Client: My target is a DUF1330 domain-containing protein from an unclassified Bartonella: MQDTSLIVENKLAYFVAEFWLNDLEPMQTYSSQVLATLIPFNGKLIVRNNQTVPLEGESLANAAIVILEFPSMQHAKNWYYSEAYQKIIPLRHKAGKTNAYLVEGLTLPSS

The starting design is an 82-residue minibinder: SFNDFFFVFDENYLERQKDSLLEVLRQVKDDEEAREIAKEFLEYLLELAEEDGMTEVLEKKDEFKEKFDEVVEEVEREREEQ

Co-folded model of the target and the binder:
Amino acid sequence: MQDTSLIVENKLAYFVAEFWLNDLEPMQTYSSQVLATLIPFNGKLIVRNNQTVPLEGESLANAAIVILEFPSMQHAKNWYYSEAYQKIIPLRHKAGKTNAYLVEGLTLPSS
Amino acid sequence: SFNDFFFVFDENYLERQKDSLLEVLRQVKDDEEAREIAKEFLEYLLELAEEDGMTEVLEKKDEFKEKFDEVVEEVEREREEQ
Repeated sequence: MQDTSLIVENKLAYFVAEFWLNDLEPMQTYSSQVLATLIPFNGKLIVRNNQTVPLEGESLANAAIVILEFPSMQHAKNWYYSEAYQKIIPLRHKAGKTNAYLVEGLTLPSS
Repeated sequence: SFNDFFFVFDENYLERQKDSLLEVLRQVKDDEEAREIAKEFLEYLLELAEEDGMTEVLEKKDEFKEKFDEVVEEVEREREEQ
């Protein structure tokens, strides 16, 4: 009988990153290598774009935006701190300035 | 434009995907799990290629599979030697 399951909240989690890039080559390497690191944690790339429509504020001007989606905050944290992902983070830092954070989404329908 | 910096498809693209898969699979201790991850990664790459119109990836599907199978075999050999 399966009885060790955790009560799983039905909330997706998102890794949101903003990149101000100076050197495309290390970023291209990072981007191609990050995809494999997502698979064990069921991460999906849902946004990648550097052509944003500015509406308000100045801090996001010229930023490239990436959003990754995970089944839960724990999956996202486990991915971020995984050895495979941590090894490629220096490529992202070499490419330019970055801001990144995790955020939970709303509760998904259970069925 | 930075629109293509995530999916730069050049002569080194397959090698980069192979290298990243190898690093991921070295963190996986179960051979069957490693094979499933490699299969899922290939399926994900093909899905992205279709969505983004990367026909060269789609045309090289068999080459990607062959190289990914080689990565799985390499990891299996490494674990047997431990």

How does it sit?

Consultant: All structures and outcomes here are computed; none of these binders has been made or measured. Two binder helices lie against a target helix, with binder Val24, Ile37, Phe41, Tyr44 and Leu48 covering a hydrophobic patch around target Leu35, Ala36, Ile39 and Pro40. The binder's phenylalanine-rich opening loop reaches target Met27 and Arg48, while binder Glu23 and Asp52 form salt bridges with target Lys87 and Arg48, respectively.

Client: Binder Phe41 rests against target Leu35, Ala36 and Ile39. Would a variant with glycine in its place outcompete the starting design?

Consultant: No, it is predicted to lose. Glycine only grazes target Ile39, and although binder Leu45 now meets the patch, that probably cannot replace the ring's hydrophobic surface.

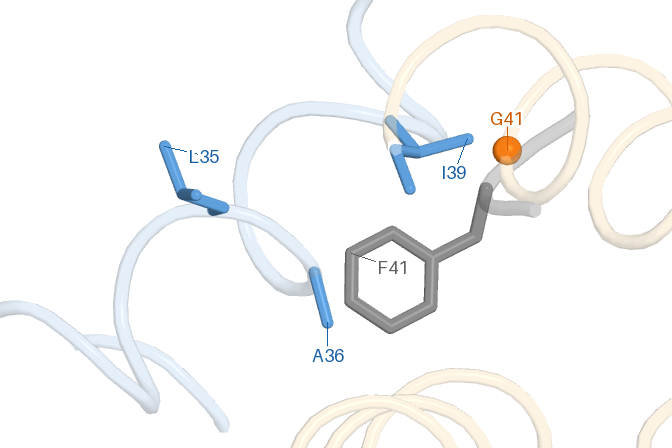
Glycine in place of binder Phe41 beside target Leu35, Ala36 and Ile39, with the old side chain gray, the new residue orange and the target's residues blue. Each close-up shows one of several predicted models, with close polar atoms joined by dashes; the description keeps to bonds found in a majority of the models.

Client: In the binder's loop, Phe5 touches target Leu21 and Val8 touches target Gln28. What are lysine in place of Phe5 and alanine in place of Val8 likely to do to binding?

Consultant: Likely nothing, by the predictions. The lysine meets target Leu24 and makes a backbone hydrogen bond to Gln28, which the alanine hardly reaches. Gains may offset losses.

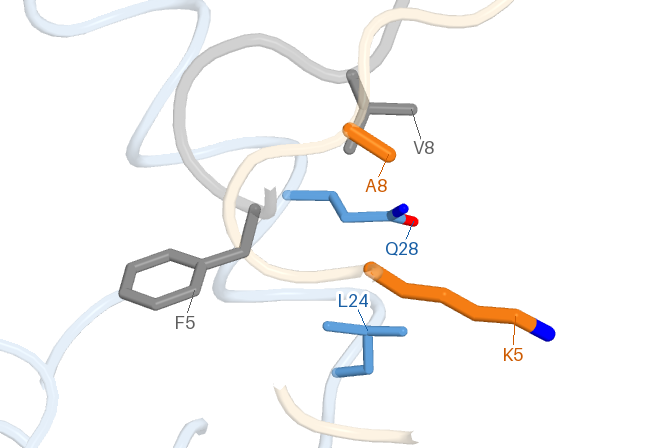
Lysine and alanine in place of binder Phe5 and Val8 near target Leu24 and Gln28, with the old binder laid onto the new pose.

Client: Up, down or flat: how does binding move with leucine in place of binder Phe2, which touches target Asn50, and proline in place of Val8, next to target Gln28?

Consultant: Flat, as modelled. The leucine lies against target Arg48 and Asn49, the proline keeps the Gln28 contact, and binder Phe7 picks up target Ser31. Both positions seem tolerant.

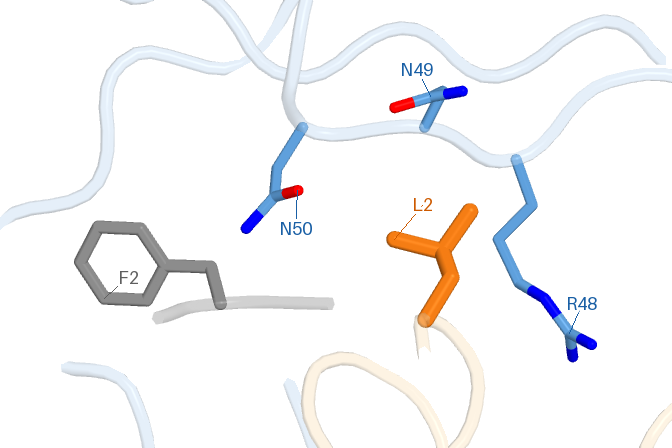
Leucine in place of binder Phe2 near target Arg48, Asn49 and Asn50, with the old binder laid onto the new pose.

Client: Binder Phe7 leans on target Arg48, and Phe41 on the hydrophobic patch. Weaker or stronger with leucine in place of Phe7 and tryptophan in place of Phe41?

Consultant: Much weaker, the prediction says. No reliable bound arrangement emerges, so contacts cannot tell us which change is responsible.

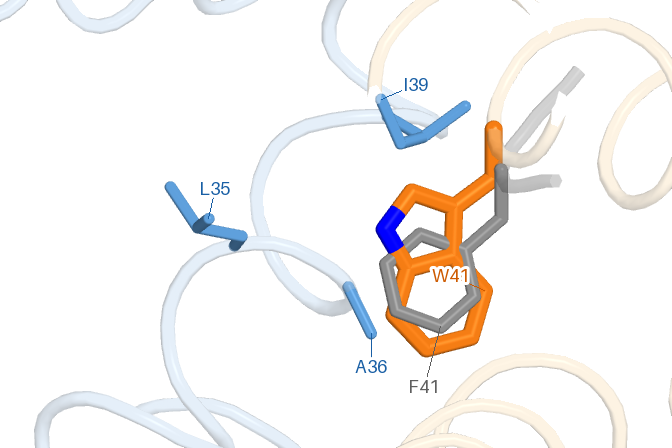
Tryptophan in place of binder Phe41, with target Leu35, Ala36 and Ile39.

Client: Would that same tryptophan, paired with serine in place of binder Val8 at target Gln28, outcompete the starting design?

Consultant: No, it is expected to lose heavily, again without a dependable pose. Since position 8 accepts other changes, I suspect tryptophan is too bulky, though it never appears alone.

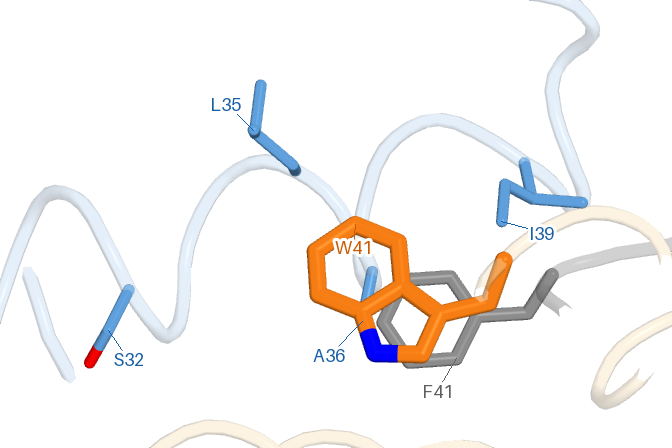
Tryptophan in place of binder Phe41, with target Ser32, Leu35, Ala36 and Ile39.

Client: Binder Leu21 grazes target Ala36, and binder Glu40 lies against target Ile39. What are phenylalanine in place of Leu21 and leucine in place of Glu40 likely to do?

Consultant: Likely diminish predicted binding sharply. The binder cannot be placed with confidence. The ring might crowd its surroundings, but either change could be responsible.

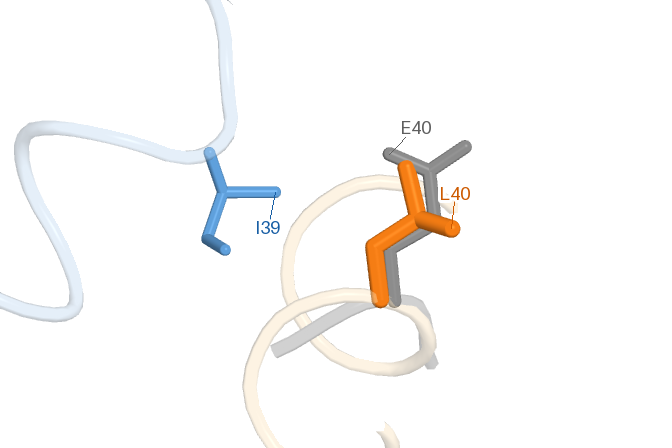
Leucine in place of binder Glu40 beside target Ile39, with the variant laid onto the earlier design's pose.

Client: Back at the hydrophobic patch, is binding up, down or flat with isoleucine in place of binder Phe41?

Consultant: Down, as computed. Isoleucine keeps target Ala36 and Ile39 but misses Leu35, and binder Arg16 loses its hydrogen bond to target Ser32. The loop gains contacts, yet spanning the patch seems to matter more.

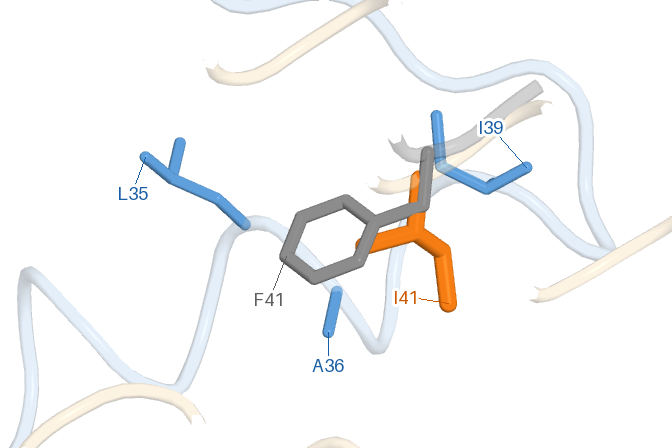
Isoleucine in place of binder Phe41, with target Leu35, Ala36 and Ile39.

Client: Weaker or stronger with only leucine in place of binder Phe2, at target Asn50?

Consultant: Neither, in the predictions. Leucine also touches Asn50, so the ring appears dispensable. The starting design remains the best design so far, with no change carried forward.

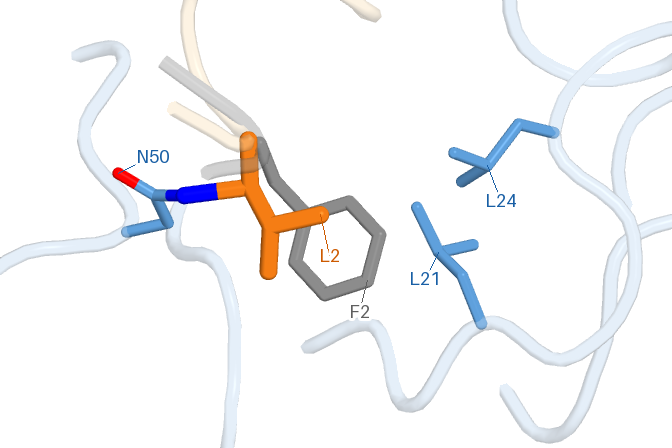
Leucine in place of binder Phe2, with target Leu21, Leu24 and Asn50.

Client: Would tyrosine in place of binder Leu21, which just brushes target Ala36, outcompete it?

Consultant: No, it is predicted to lose by a wide margin. Tyrosine also scarcely reaches Ala36, and binder Arg16 loses its hydrogen bond to target Ser32. That hardly explains so large a drop; perhaps the ring disturbs how the binder's helices fit together.

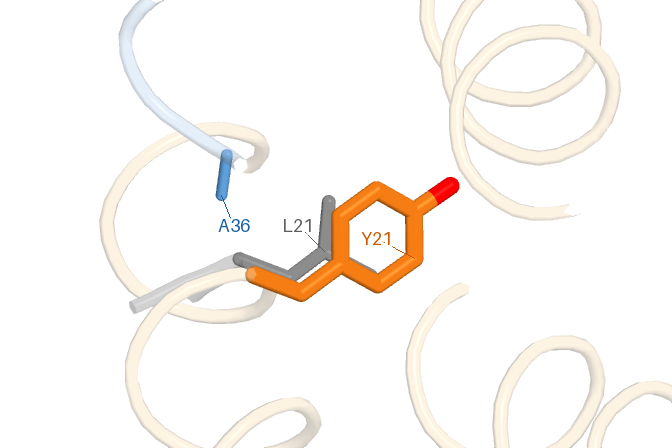
Tyrosine in place of binder Leu21, beside target Ala36.

Client: At that same glancing contact, what is isoleucine in place of Leu21 likely to do?

Consultant: Likely diminish modelled binding. Isoleucine sits against target Ala36, and binder Gln27 gains a hydrogen bond to the backbone of target Ala84. However, the Arg16 hydrogen bond goes, as does packing at target Ser32 and Asn50. Even a differently branched side chain may shift the helix.

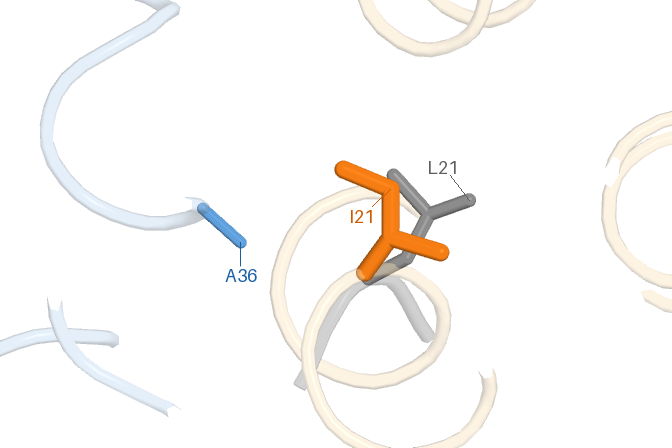
Isoleucine in place of binder Leu21, beside target Ala36.

Client: Binder Tyr13 has no lasting target contact, while Arg16 touches target Thr29 and hydrogen-bonds to Ser32. Up, down or flat with phenylalanine in place of Tyr13 and aspartate in place of Arg16?

Consultant: Up, by prediction, making this the best design so far, with both changes carried forward. Both new residues meet target Ser32, and Asp16 hydrogen-bonds to target Gln33. Binder Phe5 and Phe6 gain packing while Phe2 and Gln17 lose some. Dropping a hydroxyl and shortening a side chain may seat the helix better, but neither change can be credited alone.

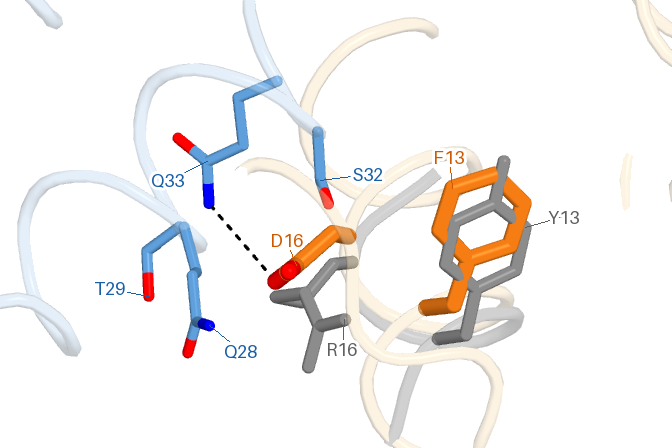
Phenylalanine and aspartate in place of binder Tyr13 and Arg16, with target Gln28, Thr29, Ser32 and Gln33.

Client: Binder Phe7 now nestles among target Ser31, Ser32, Leu35, Leu45 and Arg48, and binder Leu21 still skims target Ala36. Weaker or stronger with leucine in place of Phe7 and histidine in place of Leu21?

Consultant: Far weaker, as computed, with no trustworthy pose, so neither is kept. Every ring tried at position 21 accompanies a steep fall, though losing the well-surrounded Phe7 may also hurt.

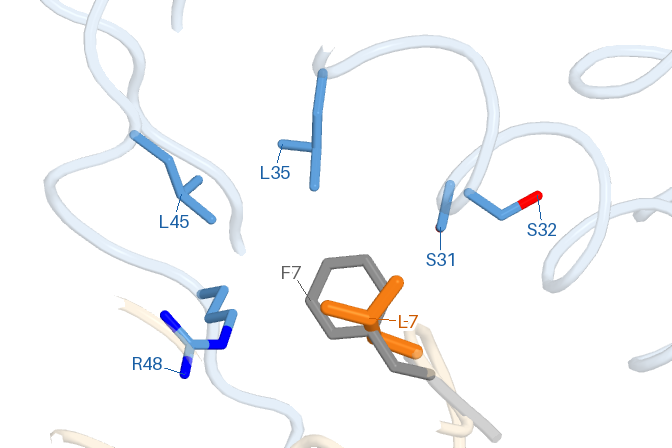
Leucine in place of binder Phe7, with target Ser31, Ser32, Leu35, Leu45 and Arg48.

Client: Binder Asp19 makes no consistent target contact. Would isoleucine in its place outcompete the best design so far?

Consultant: Yes, it is predicted to, and the change is carried forward. Isoleucine only brushes target Gln33, so contacts don't explain the gain. Aspartate is a poor helix former, and replacing it may steady the first helix.

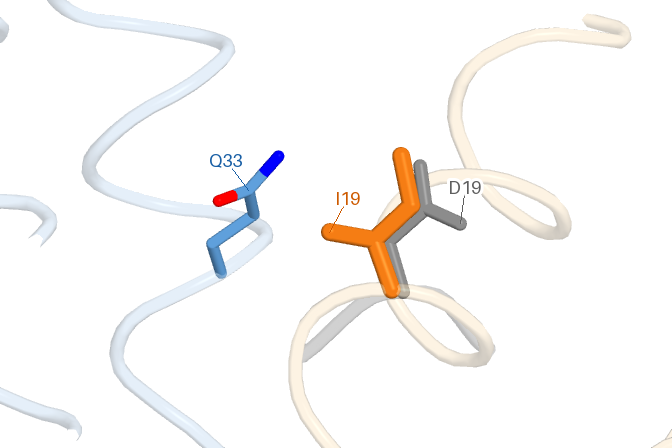
Isoleucine in place of binder Asp19, beside target Gln33.

Client: What is leucine in place of binder Phe41, on the hydrophobic patch, likely to do?

Consultant: Likely nothing to predicted binding, so phenylalanine stays. Leucine covers target Leu35 as well as Ala36 and Ile39, suggesting that reach and shape matter more than aromaticity. Binder Ser20 also gains a hydrogen bond to the backbone of target Gln33, and binder Glu40 meets Ile39.

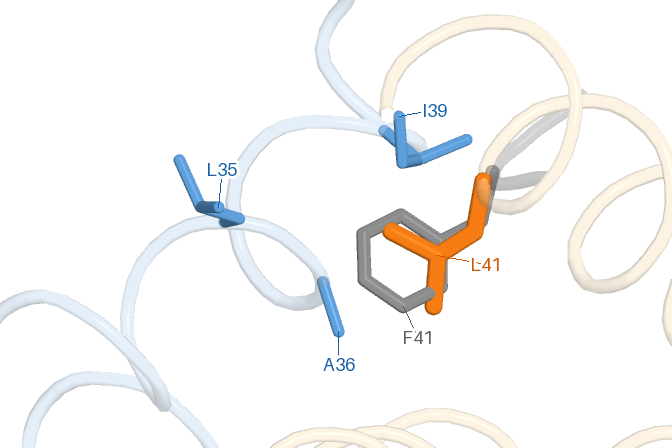
Leucine in place of binder Phe41, with target Leu35, Ala36 and Ile39.

Client: Binder Asp16 touches target Ser32 and hydrogen-bonds to Gln33. Up, down or flat with histidine in its place?

Consultant: Flat, as modelled, so aspartate stays. Histidine keeps both interactions and adds target Thr29. A negative charge seems unnecessary here.

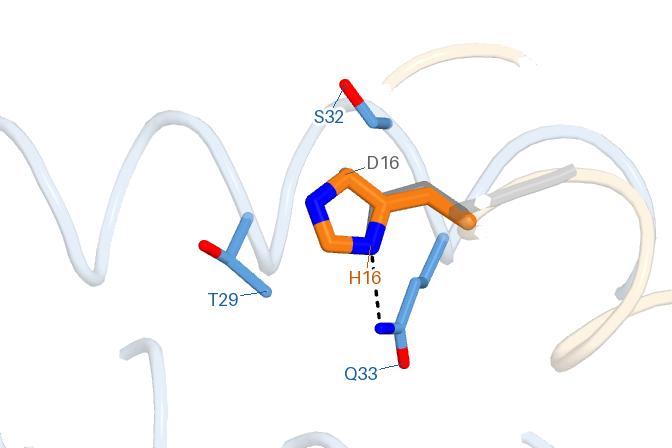
Histidine in place of binder Asp16, with target Thr29, Ser32 and Gln33.

Client: Binder Glu23 touches target Ala84 and forms a salt bridge with Lys87. Weaker or stronger with glutamine in its place?

Consultant: Weaker, in the prediction. Glutamine hydrogen-bonds to Lys87 but cannot pair with its charge, which probably matters. Binder Asp52 also loses its salt bridge to target Arg48, and binder Phe6 its contact with target Asn49.

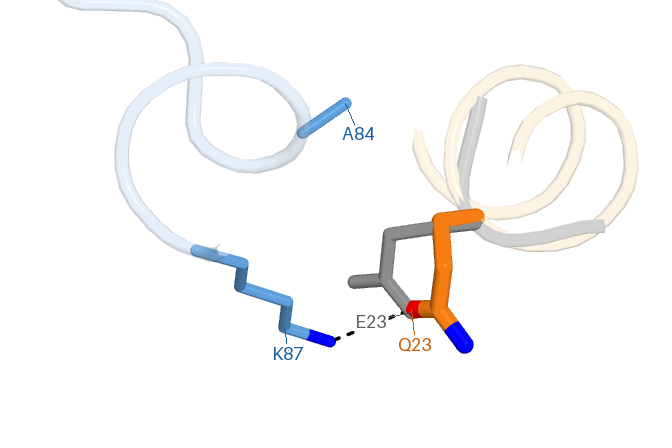
Glutamine in place of binder Glu23, with target Ala84 and Lys87.

Client: Which design comes out best overall?

Consultant: The predictions favor the one with phenylalanine in place of Tyr13, aspartate in place of Arg16 and isoleucine in place of Asp19: SFNDFFFVFDENFLEDQKISLLEVLRQVKDDEEAREIAKEFLEYLLELAEEDGMTEVLEKKDEFKEKFDEVVEEVEREREEQ

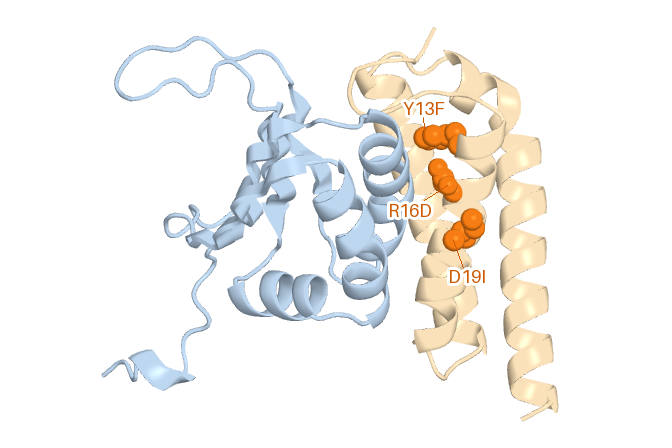
The final complex, with the target pale blue, the binder pale orange and the side chains that differ from the start as orange spheres.

Client: So what does this target want from a binder?

Consultant: The predictions favor phenylalanine or leucine at binder position 41, spanning target Leu35, Ala36 and Ile39, and a negative charge at 23 facing target Lys87. They favor binder Phe13 alongside aspartate or histidine at 16, hydrogen-bonding to target Gln33, and isoleucine over aspartate at 19. In the binder's loop, Phe6 and Phe7 pack broadly around target Arg48, though neither is changed alone, while positions 2, 5 and 8 look forgiving.

They argue against glycine, isoleucine and probably tryptophan at 41, and against neutralizing Glu23. They also favor leaving binder Leu21 alone: it hardly meets the target, yet every variant replacing it fares worse, especially those with a ring there.